An exposed β-strand flanked by helices poses a mixed chemical problem. A binder has to replace the water around backbone groups, cover small hydrophobic patches and accommodate charges of both signs. Here that surface belongs to a HAD-superfamily hydrolase (subfamily IA, variant 3) from Oscillospiraceae, and the binder is a nanobody. All structures and binding effects described here are computed, not measured.

Target sequence: MIKAVAFDMDGVLFDTERISKSTWTQVGKEWNLPGVESLLNRAMGLNYEDTRTLFFKKYGKNFLYDDFRTRCSEIFDGELLKEGLPMKPGVLEILSYLKEAKIPVALSTSTRRVKTIAHLKQAGIEDYFEVVVTGDTVKHSKPNPEIYCNTCRALGTAPQETIAIEDSPNGLQSARRAGMFVVMIPDQVAPNKELEPFYDRVFKSLIDLKEWLCTDAFE

Starting nanobody: QVQLVESGGGSVQAGGSLRLSCAASGSLIDSDTMGWFRQAPGKEREGVAALLTWRDRTYYADSVKGRFTVSLDNAKNTVYLQMNSLKPEDTALYYCAASDYGIIVTRLNFPGDYWGQGTQVTVSA

Here is the predicted structure of the unmutated complex.
Amino acid sequence: MIKAVAFDMDGVLFDTERISKSTWTQVGKEWNLPGVESLLNRAMGLNYEDTRTLFFKKYGKNFLYDDFRTRCSEIFDGELLKEGLPMKPGVLEILSYLKEAKIPVALSTSTRRVKTIAHLKQAGIEDYFEVVVTGDTVKHSKPNPEIYCNTCRALGTAPQETIAIEDSPNGLQSARRAGMFVVMIPDQVAPNKELEPFYDRVFKSLIDLKEWLCTDAFE
Amino acid sequence: QVQLVESGGGSVQAGGSLRLSCAASGSLIDSDTMGWFRQAPGKEREGVAALLTWRDRTYYADSVKGRFTVSLDNAKNTVYLQMNSLKPEDTALYYCAASDYGIIVTRLNFPGDYWGQGTQVTVSA
């Protein structure tokens, strides 16, 4: 019996992973960095410091990681100023449904608190979330289950009674290791045989997931 | 070392008022949710009032709505619970609690990452 739903933010609620990928690719070209796209795919779901570790392993400990991230942030923020914060299809529909169904909703994101709150306010969806757990409070990034364990604790629900909605390999593994019911909504990475152990269901979009929830067919 | 220190408890006759204070000491940084819990003898701890420190939103148990008011003084880093029209049923050990930065809970019974030692409130008939 499902008692709550926990959403990842980037790639699930907001089409921001696409912008991040474009941004890193652009800066990778500016800096002549071979393999940066592959590194980005591995970094999805990691916090700033764990991502630094990946960069140091790839490019050496003298790599100017903070300067790279600053340049990426400038381009990213510039895109948001031009186009606004892009929402994924079905966000308002599924959040409205869960509110009407009186199912508690959480946000579980590797993004820091300040940016998370700013995005939720800009999108006008802040009030849908009874629980928000941000990356500032975890010692270990996804795929470690810590963030999802914290989320279930804050919700007051058992992990096996809570749906996690994720798009990334690290996020799927994190939710699985926490013992949750895991739904994949593909964004930058397609479902594949290596990911199949880490999700219970996959849907094309939040619209399809909402339709499934309405039929009570999520067991 | 983070500590929450309650004060303002005591004995009062039914119909009276008390104001509880909860001061943060040590290295407590901004908490996103703060509030008050109580535990009467032989009962489980229950949420009484909570507020979000980053916006004007408060939550109250049905049993205290209209009688209790939670508030925050940012300058003093202190949370208050104003308790009016007190009843014998309000007799309990009152605890202050706060969440960690980055864990936002928008409801009365949040998990609490930091807890005070409690202050006794006794309401006589």

Numbering runs sequentially along each chain, not by an antibody scheme. In the starting model, the binder's CDR3 lies along the target's Glu130 to Thr134 and reaches the helix carrying Arg153, Ala154 and Leu155. CDR1 meets the target's Arg113, while CDR2 faces Ile117, Glu126 and Asp127. Each step mutates the parent sequence, meaning the best design so far, and is judged against it.

## Step 1: Ile104 to Ser, Arg107 to Tyr

In CDR3, Ile104 rests against the target's Ile117 and Val132 and pairs with the Val132 backbone. Arg107 forms a salt bridge with the target's Glu130 and hydrogen bonds to the backbone of Ala154 and Leu155. The pair gives a predicted loss and is dropped. The variant cannot be placed reliably, and either the reduced hydrophobic bulk or the missing charge could be responsible.

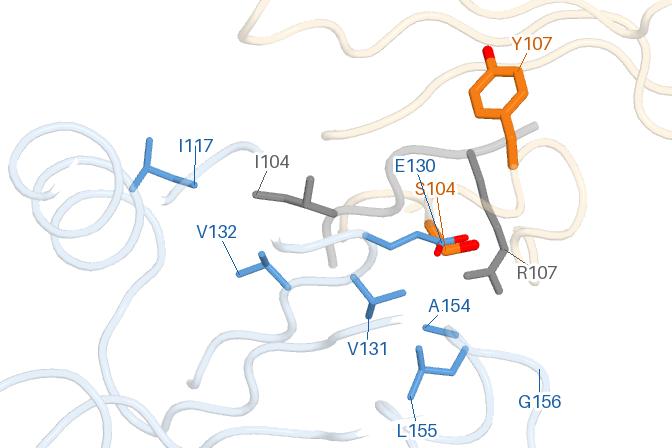
Ile104 to Ser and Arg107 to Tyr, overlaid on the parent's pose near Ile117, Glu130, Val132 and Leu155, with old side chains gray, new ones orange and target residues blue. Here and below, any dashes link polar atoms that lie close in one sampled model; the text follows the consensus of the predictions, so the two can differ.

## Step 2: Asp100 to Leu

Asp100, in CDR3, has no lasting contact with the target. Leucine brings a predicted gain and enters the parent sequence. It makes no lasting contact either. Elsewhere, the binder's Val105 settles against the target's Val131, while Trp54 loses Glu126 and Gly102 gives up a hydrogen bond to Thr134. An effect on loop shape is plausible, but the contacts do not explain the gain.

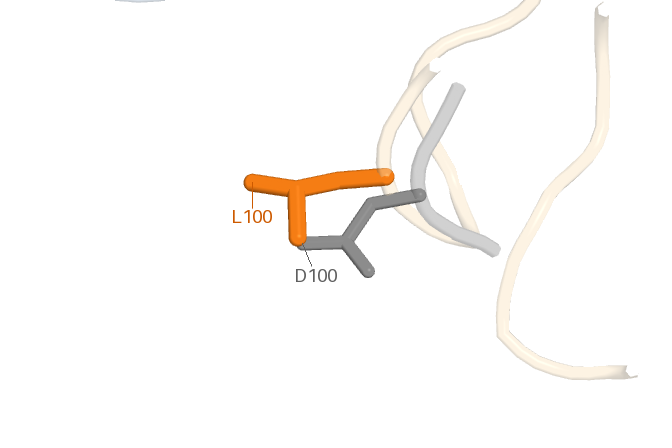
Asp100 to Leu, with no target residue near enough to be drawn.

## Step 3: Trp54 to Phe, Arg107 to Val

Trp54, in CDR2, covers the target's Arg113 and Ile117, and Arg107 still bridges Glu130 and the helix end at Leu155. A large predicted loss follows, and neither mutation is kept. No dependable pose emerges. Phenylalanine offers less surface and valine lacks arginine's reach and charge, but their effects cannot be separated.

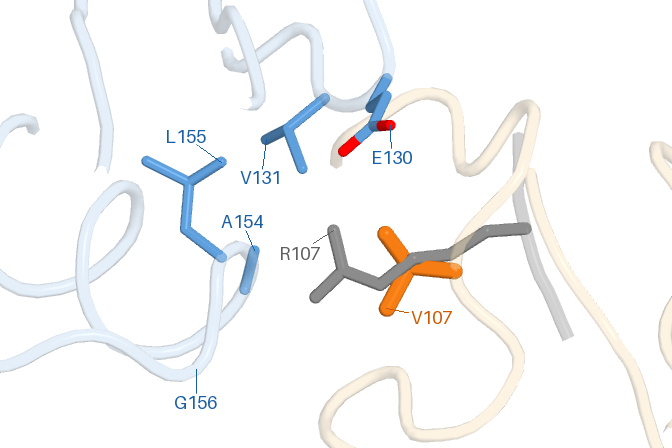
Arg107 to Val beside the target's Glu130, Ala154 and Leu155.

## Step 4: Tyr101 to Asp, Asp113 to Tyr

In CDR3, Tyr101 lies against the target's Arg113 and Asp136, and the binder's Asp113 forms a salt bridge with the target's Arg153. The outcome is a large predicted loss, so the parent sequence stands. With the pose uncertain, the cost may come from removing that bridge, from placing an acid near Asp136, or both.

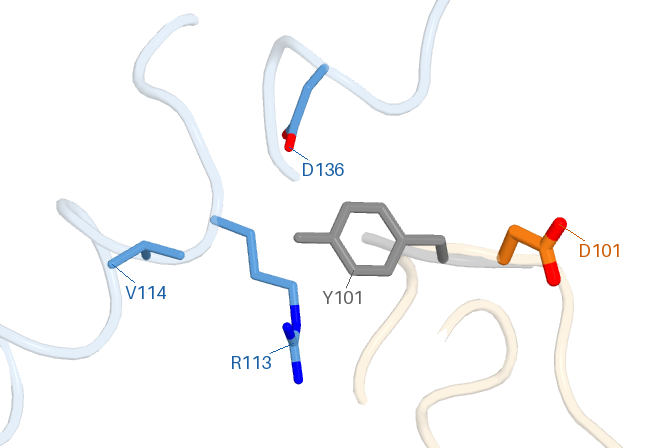
Tyr101 to Asp near the target's Arg113, Val114 and Asp136.

## Step 5: Arg55 to Lys, Tyr101 to Arg

Arg55, in CDR2, now forms a salt bridge with the target's Glu126, and Tyr101 touches Arg113 and Asp136. Together the mutations yield a predicted gain, and both carry forward. Lys55 preserves the bridge. Arg101 lies against the target's Arg113 despite their like charges. Arginines can stack, and nearby acids may soften the repulsion, but neither mutation can be credited alone.

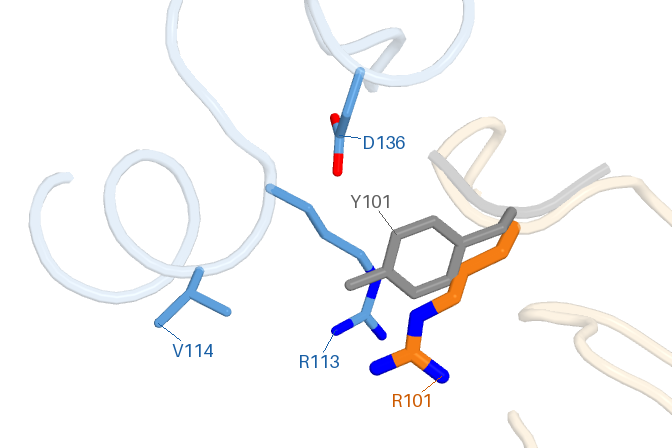
Tyr101 to Arg with the target's Arg113, Val114 and Asp136.

## Step 6: Trp54 to Ser

The binder's Trp54 spreads its ring over the target's Arg113 and Ile117. Serine produces a predicted loss, and tryptophan stays. Ser54 only grazes Arg113 and no longer reaches Ile117, so the likely cost is an uncovered hydrophobic patch.

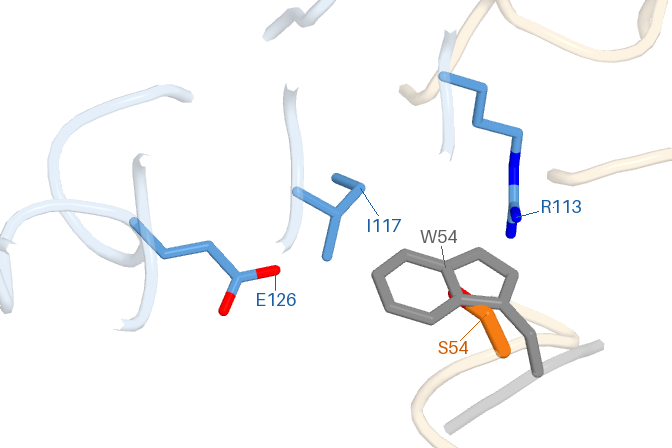
Trp54 to Ser facing the target's Arg113, Ile117 and Glu126.

## Step 7: Gly102 to Arg

Gly102, in CDR3, makes a backbone hydrogen bond with the target's Thr134. Arginine is discarded after a large predicted loss. The variant has no trustworthy placement. Where backbones approach this closely there may be no room for a long side chain, or the loop may need a conformation that favors glycine.

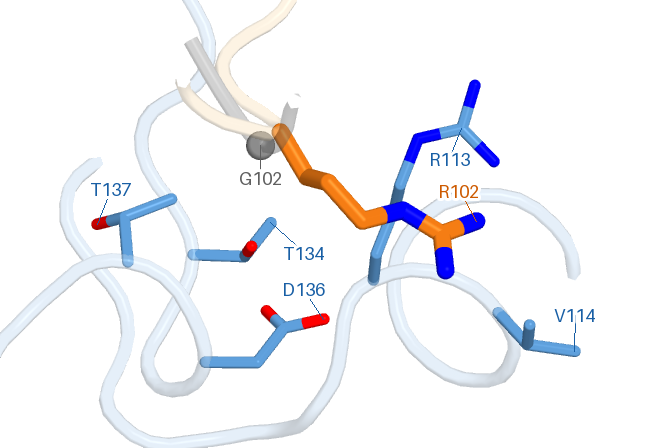
Gly102 to Arg, overlaid on the parent's pose near the target's Arg113, Thr134 and Asp136.

## Step 8: Thr106 to Ser

Thr106, in CDR3, hydrogen bonds to the backbone of the target's Phe129 and Glu130, and its own backbone pairs with Glu130. This mutation is a predicted gain and joins the parent sequence. Ser106 keeps the backbone pairing and nestles against Glu130, though the side-chain hydrogen bonds are no longer seen. The binder's Val105 also loses its hold on Val131, and Arg107 its bond to Leu155. Shedding a methyl group may ease the fit, but the contacts give no clear explanation.

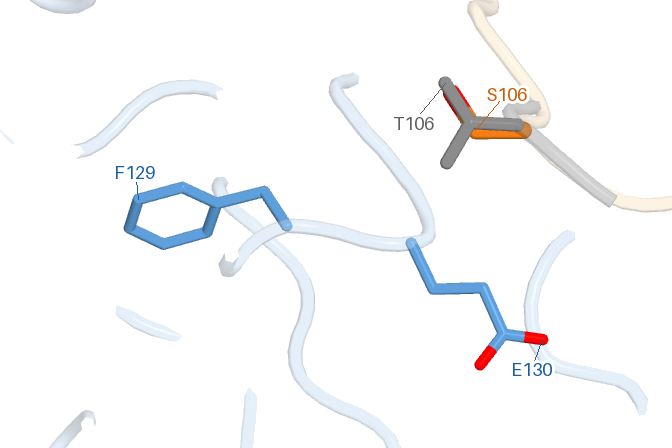
Thr106 to Ser beside the target's Phe129 and Glu130.

## Step 9: Val105 to Tyr

Val105, in CDR3, only brushes the target's Glu130, Val131 and Ala154. With tyrosine there is a predicted loss, and the parent sequence is unchanged. The ring does contact Val131 and Ala154, but the binder's Pro111 comes away from Ala154. So bulky a side chain may gain its contacts at a neighbor's expense.

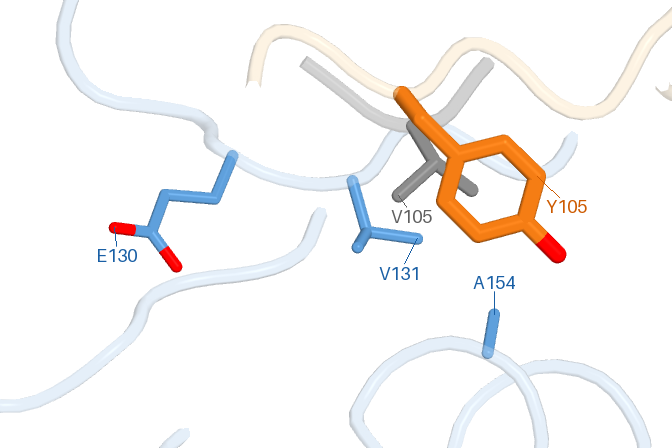
Val105 to Tyr among the target's Glu130, Val131 and Ala154.

## Step 10: Asp32 to Phe, Arg101 to Gln

Asp32, in CDR1, forms a salt bridge with the target's Arg113, which the binder's Arg101 also touches. The combination causes a large predicted loss and is set aside. Its binding pose is unresolved. Removing the counter-charge to Arg113 is a plausible cause, though glutamine may contribute.

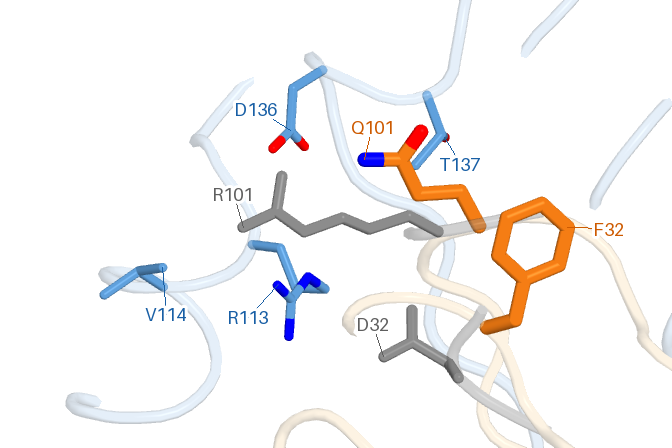
Asp32 to Phe and Arg101 to Gln around the target's Arg113, Val114 and Asp136.

## Step 11: Arg107 to Asn

The binder's Arg107 lies along the target's Glu130, forms a salt bridge with it and hydrogen bonds to the Ala154 backbone. Asparagine incurs a large predicted loss, so arginine remains. Asn107 still touches and hydrogen bonds to Glu130, and the binder's Val105 regains Val131, but the salt bridge and the link to Ala154 vanish. Length and positive charge probably both matter, since the carbonyls at a helix's C-terminal end suit a cationic donor. This fits the losses in steps 1 and 3.

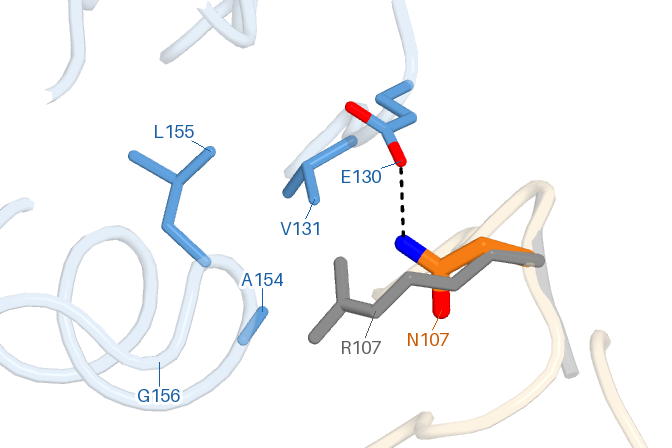
Arg107 to Asn near the target's Glu130, Ala154 and Leu155.

## Step 12: Ile104 to Asn

The binder's Ile104 sits against the target's Ile117 and Val132 while pairing with the Val132 backbone. A large predicted loss rules this mutation out. The model no longer settles on a reliable pose. Asparagine is close to isoleucine in size, which suggests that polarity is the main problem: an amide is costly to bury against hydrocarbon.

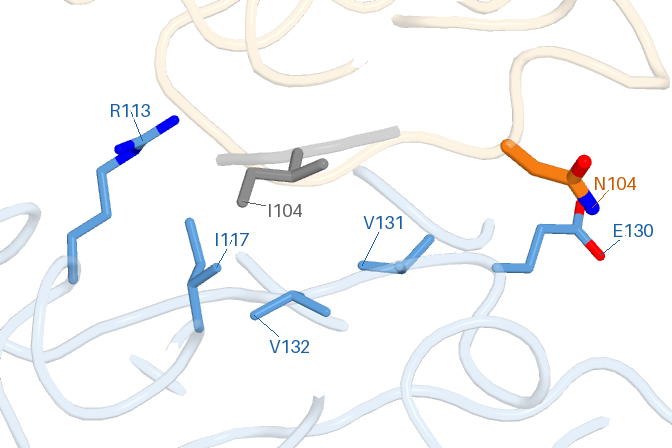
Ile104 to Asn, overlaid on the parent's pose near the target's Ile117 and Val132.

## Step 13: Ser106 to Gly

The binder's Ser106 rests against the target's Glu130 and pairs with its backbone. Removing the side chain leads to a large predicted loss, and serine is retained. Gly106 keeps the backbone hydrogen bond but loses the packing. Its added flexibility may also make the loop costlier to hold in place.

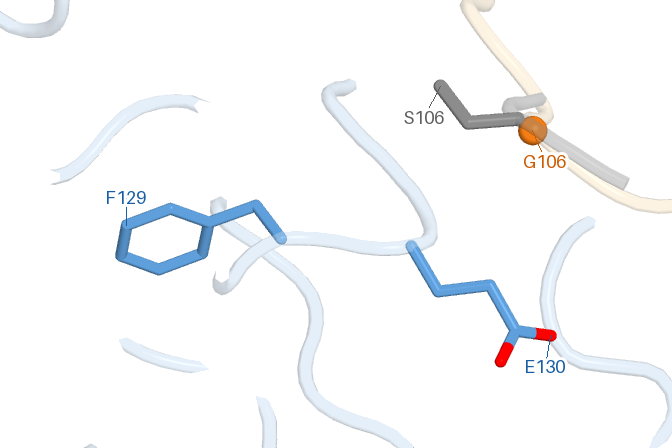
Ser106 to Gly next to the target's Phe129 and Glu130.

## Step 14: Ser106 to Ala

The same serine, with its packing and backbone bond to the target's Glu130, now becomes alanine. The result is a predicted loss, milder than with glycine, and serine again stays. Ala106 keeps both interactions, so the contacts do not account for the difference. Alongside threonine and glycine, it suggests a preference for a small, unbranched side chain with a hydroxyl.

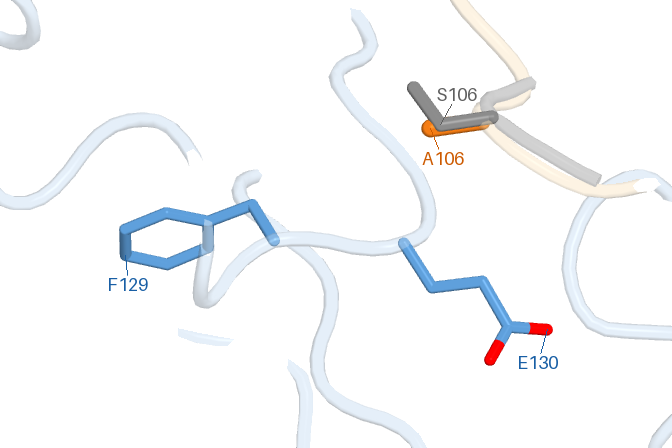
Ser106 to Ala next to the target's Phe129 and Glu130.

## Step 15: Arg101 to Asp, Ser106 to Glu

The binder's Arg101 lies against the target's Arg113, and Ser106 against Glu130. These mutations bring a large predicted loss and are not adopted. No placement is convincing. Asp101 might seem a natural partner for Arg113, but the target's Asp136 is also close, and Glu106 would face Glu130. Either acid could be repelled.

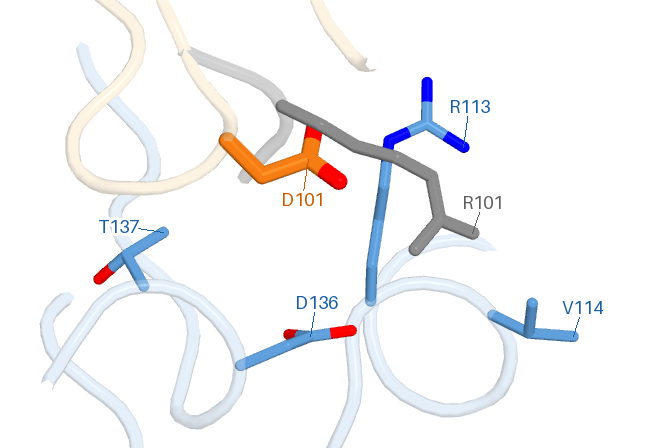
Arg101 to Asp, overlaid on the parent's pose near the target's Arg113 and Asp136.

## Step 16: Val105 to Ile

The binder's Val105 makes only glancing contact with the target's Glu130, Val131 and Ala154. Isoleucine delivers a predicted gain and is kept. Ile105 fits against Ala154, and the binder's Pro111 stays there too. An extra carbon seems enough to close the gap without the crowding suspected for tyrosine.

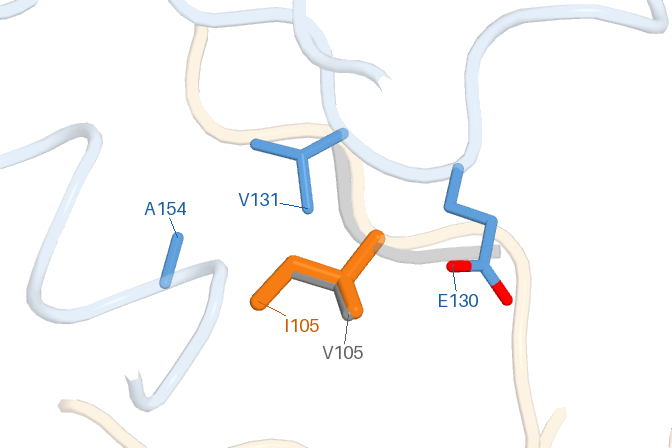
Val105 to Ile among the target's Glu130, Val131 and Ala154.

## What this target wants

The best design comes from step 16 and shows a large predicted gain over the start, with a confidently modelled interface. It carries Arg55 to Lys, Asp100 to Leu, Tyr101 to Arg, Val105 to Ile and Thr106 to Ser.

Final nanobody: QVQLVESGGGSVQAGGSLRLSCAASGSLIDSDTMGWFRQAPGKEREGVAALLTWKDRTYYADSVKGRFTVSLDNAKNTVYLQMNSLKPEDTALYYCAASLRGIIISRLNFPGDYWGQGTQVTVSA

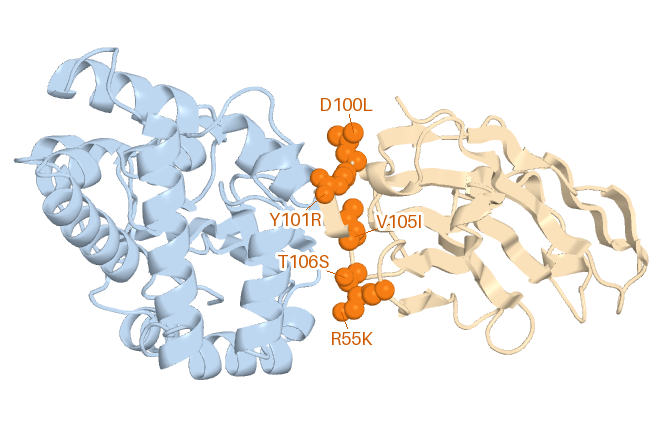
The final complex, with the target pale blue, the binder pale orange and side chains that differ from the start as orange spheres.

The predictions favor a CDR3 whose backbone pairs with the target's strand and its flanks: Gly102 with Thr134, Ile104 with Val132 and Ser106 with Glu130. The binder does best with glycine at 102 and serine at 106. Hydrophobic side chains surround this pairing, with Ile104 and Trp54 covering the target's Ile117 and a medium-sized Ile105 meeting Ala154. Ile103 and Pro111 add packing but are untested, and Leu100 appears to help indirectly.

At the rim, the predictions favor a long cationic Arg107, which in the final model reaches the backbone of the target's Ala154 and Leu155 but no longer forms the Glu130 salt bridge. The binder's Asp32, Lys55, Arg57 and Asp113 pair with the target's Arg113, Glu126, Asp127 and Arg153, respectively, although none is tested alone. Arginine is accommodated at 101 despite the like charge beside it.

The predictions disfavor polar residues at 104, a small one at 54, a shorter neutral one at 107, bulk at 102 or 105, and trimming Ser106. Acids at 101 or 106 and removal of Asp32 or Asp113 also look unfavorable, though that evidence comes only from paired mutations.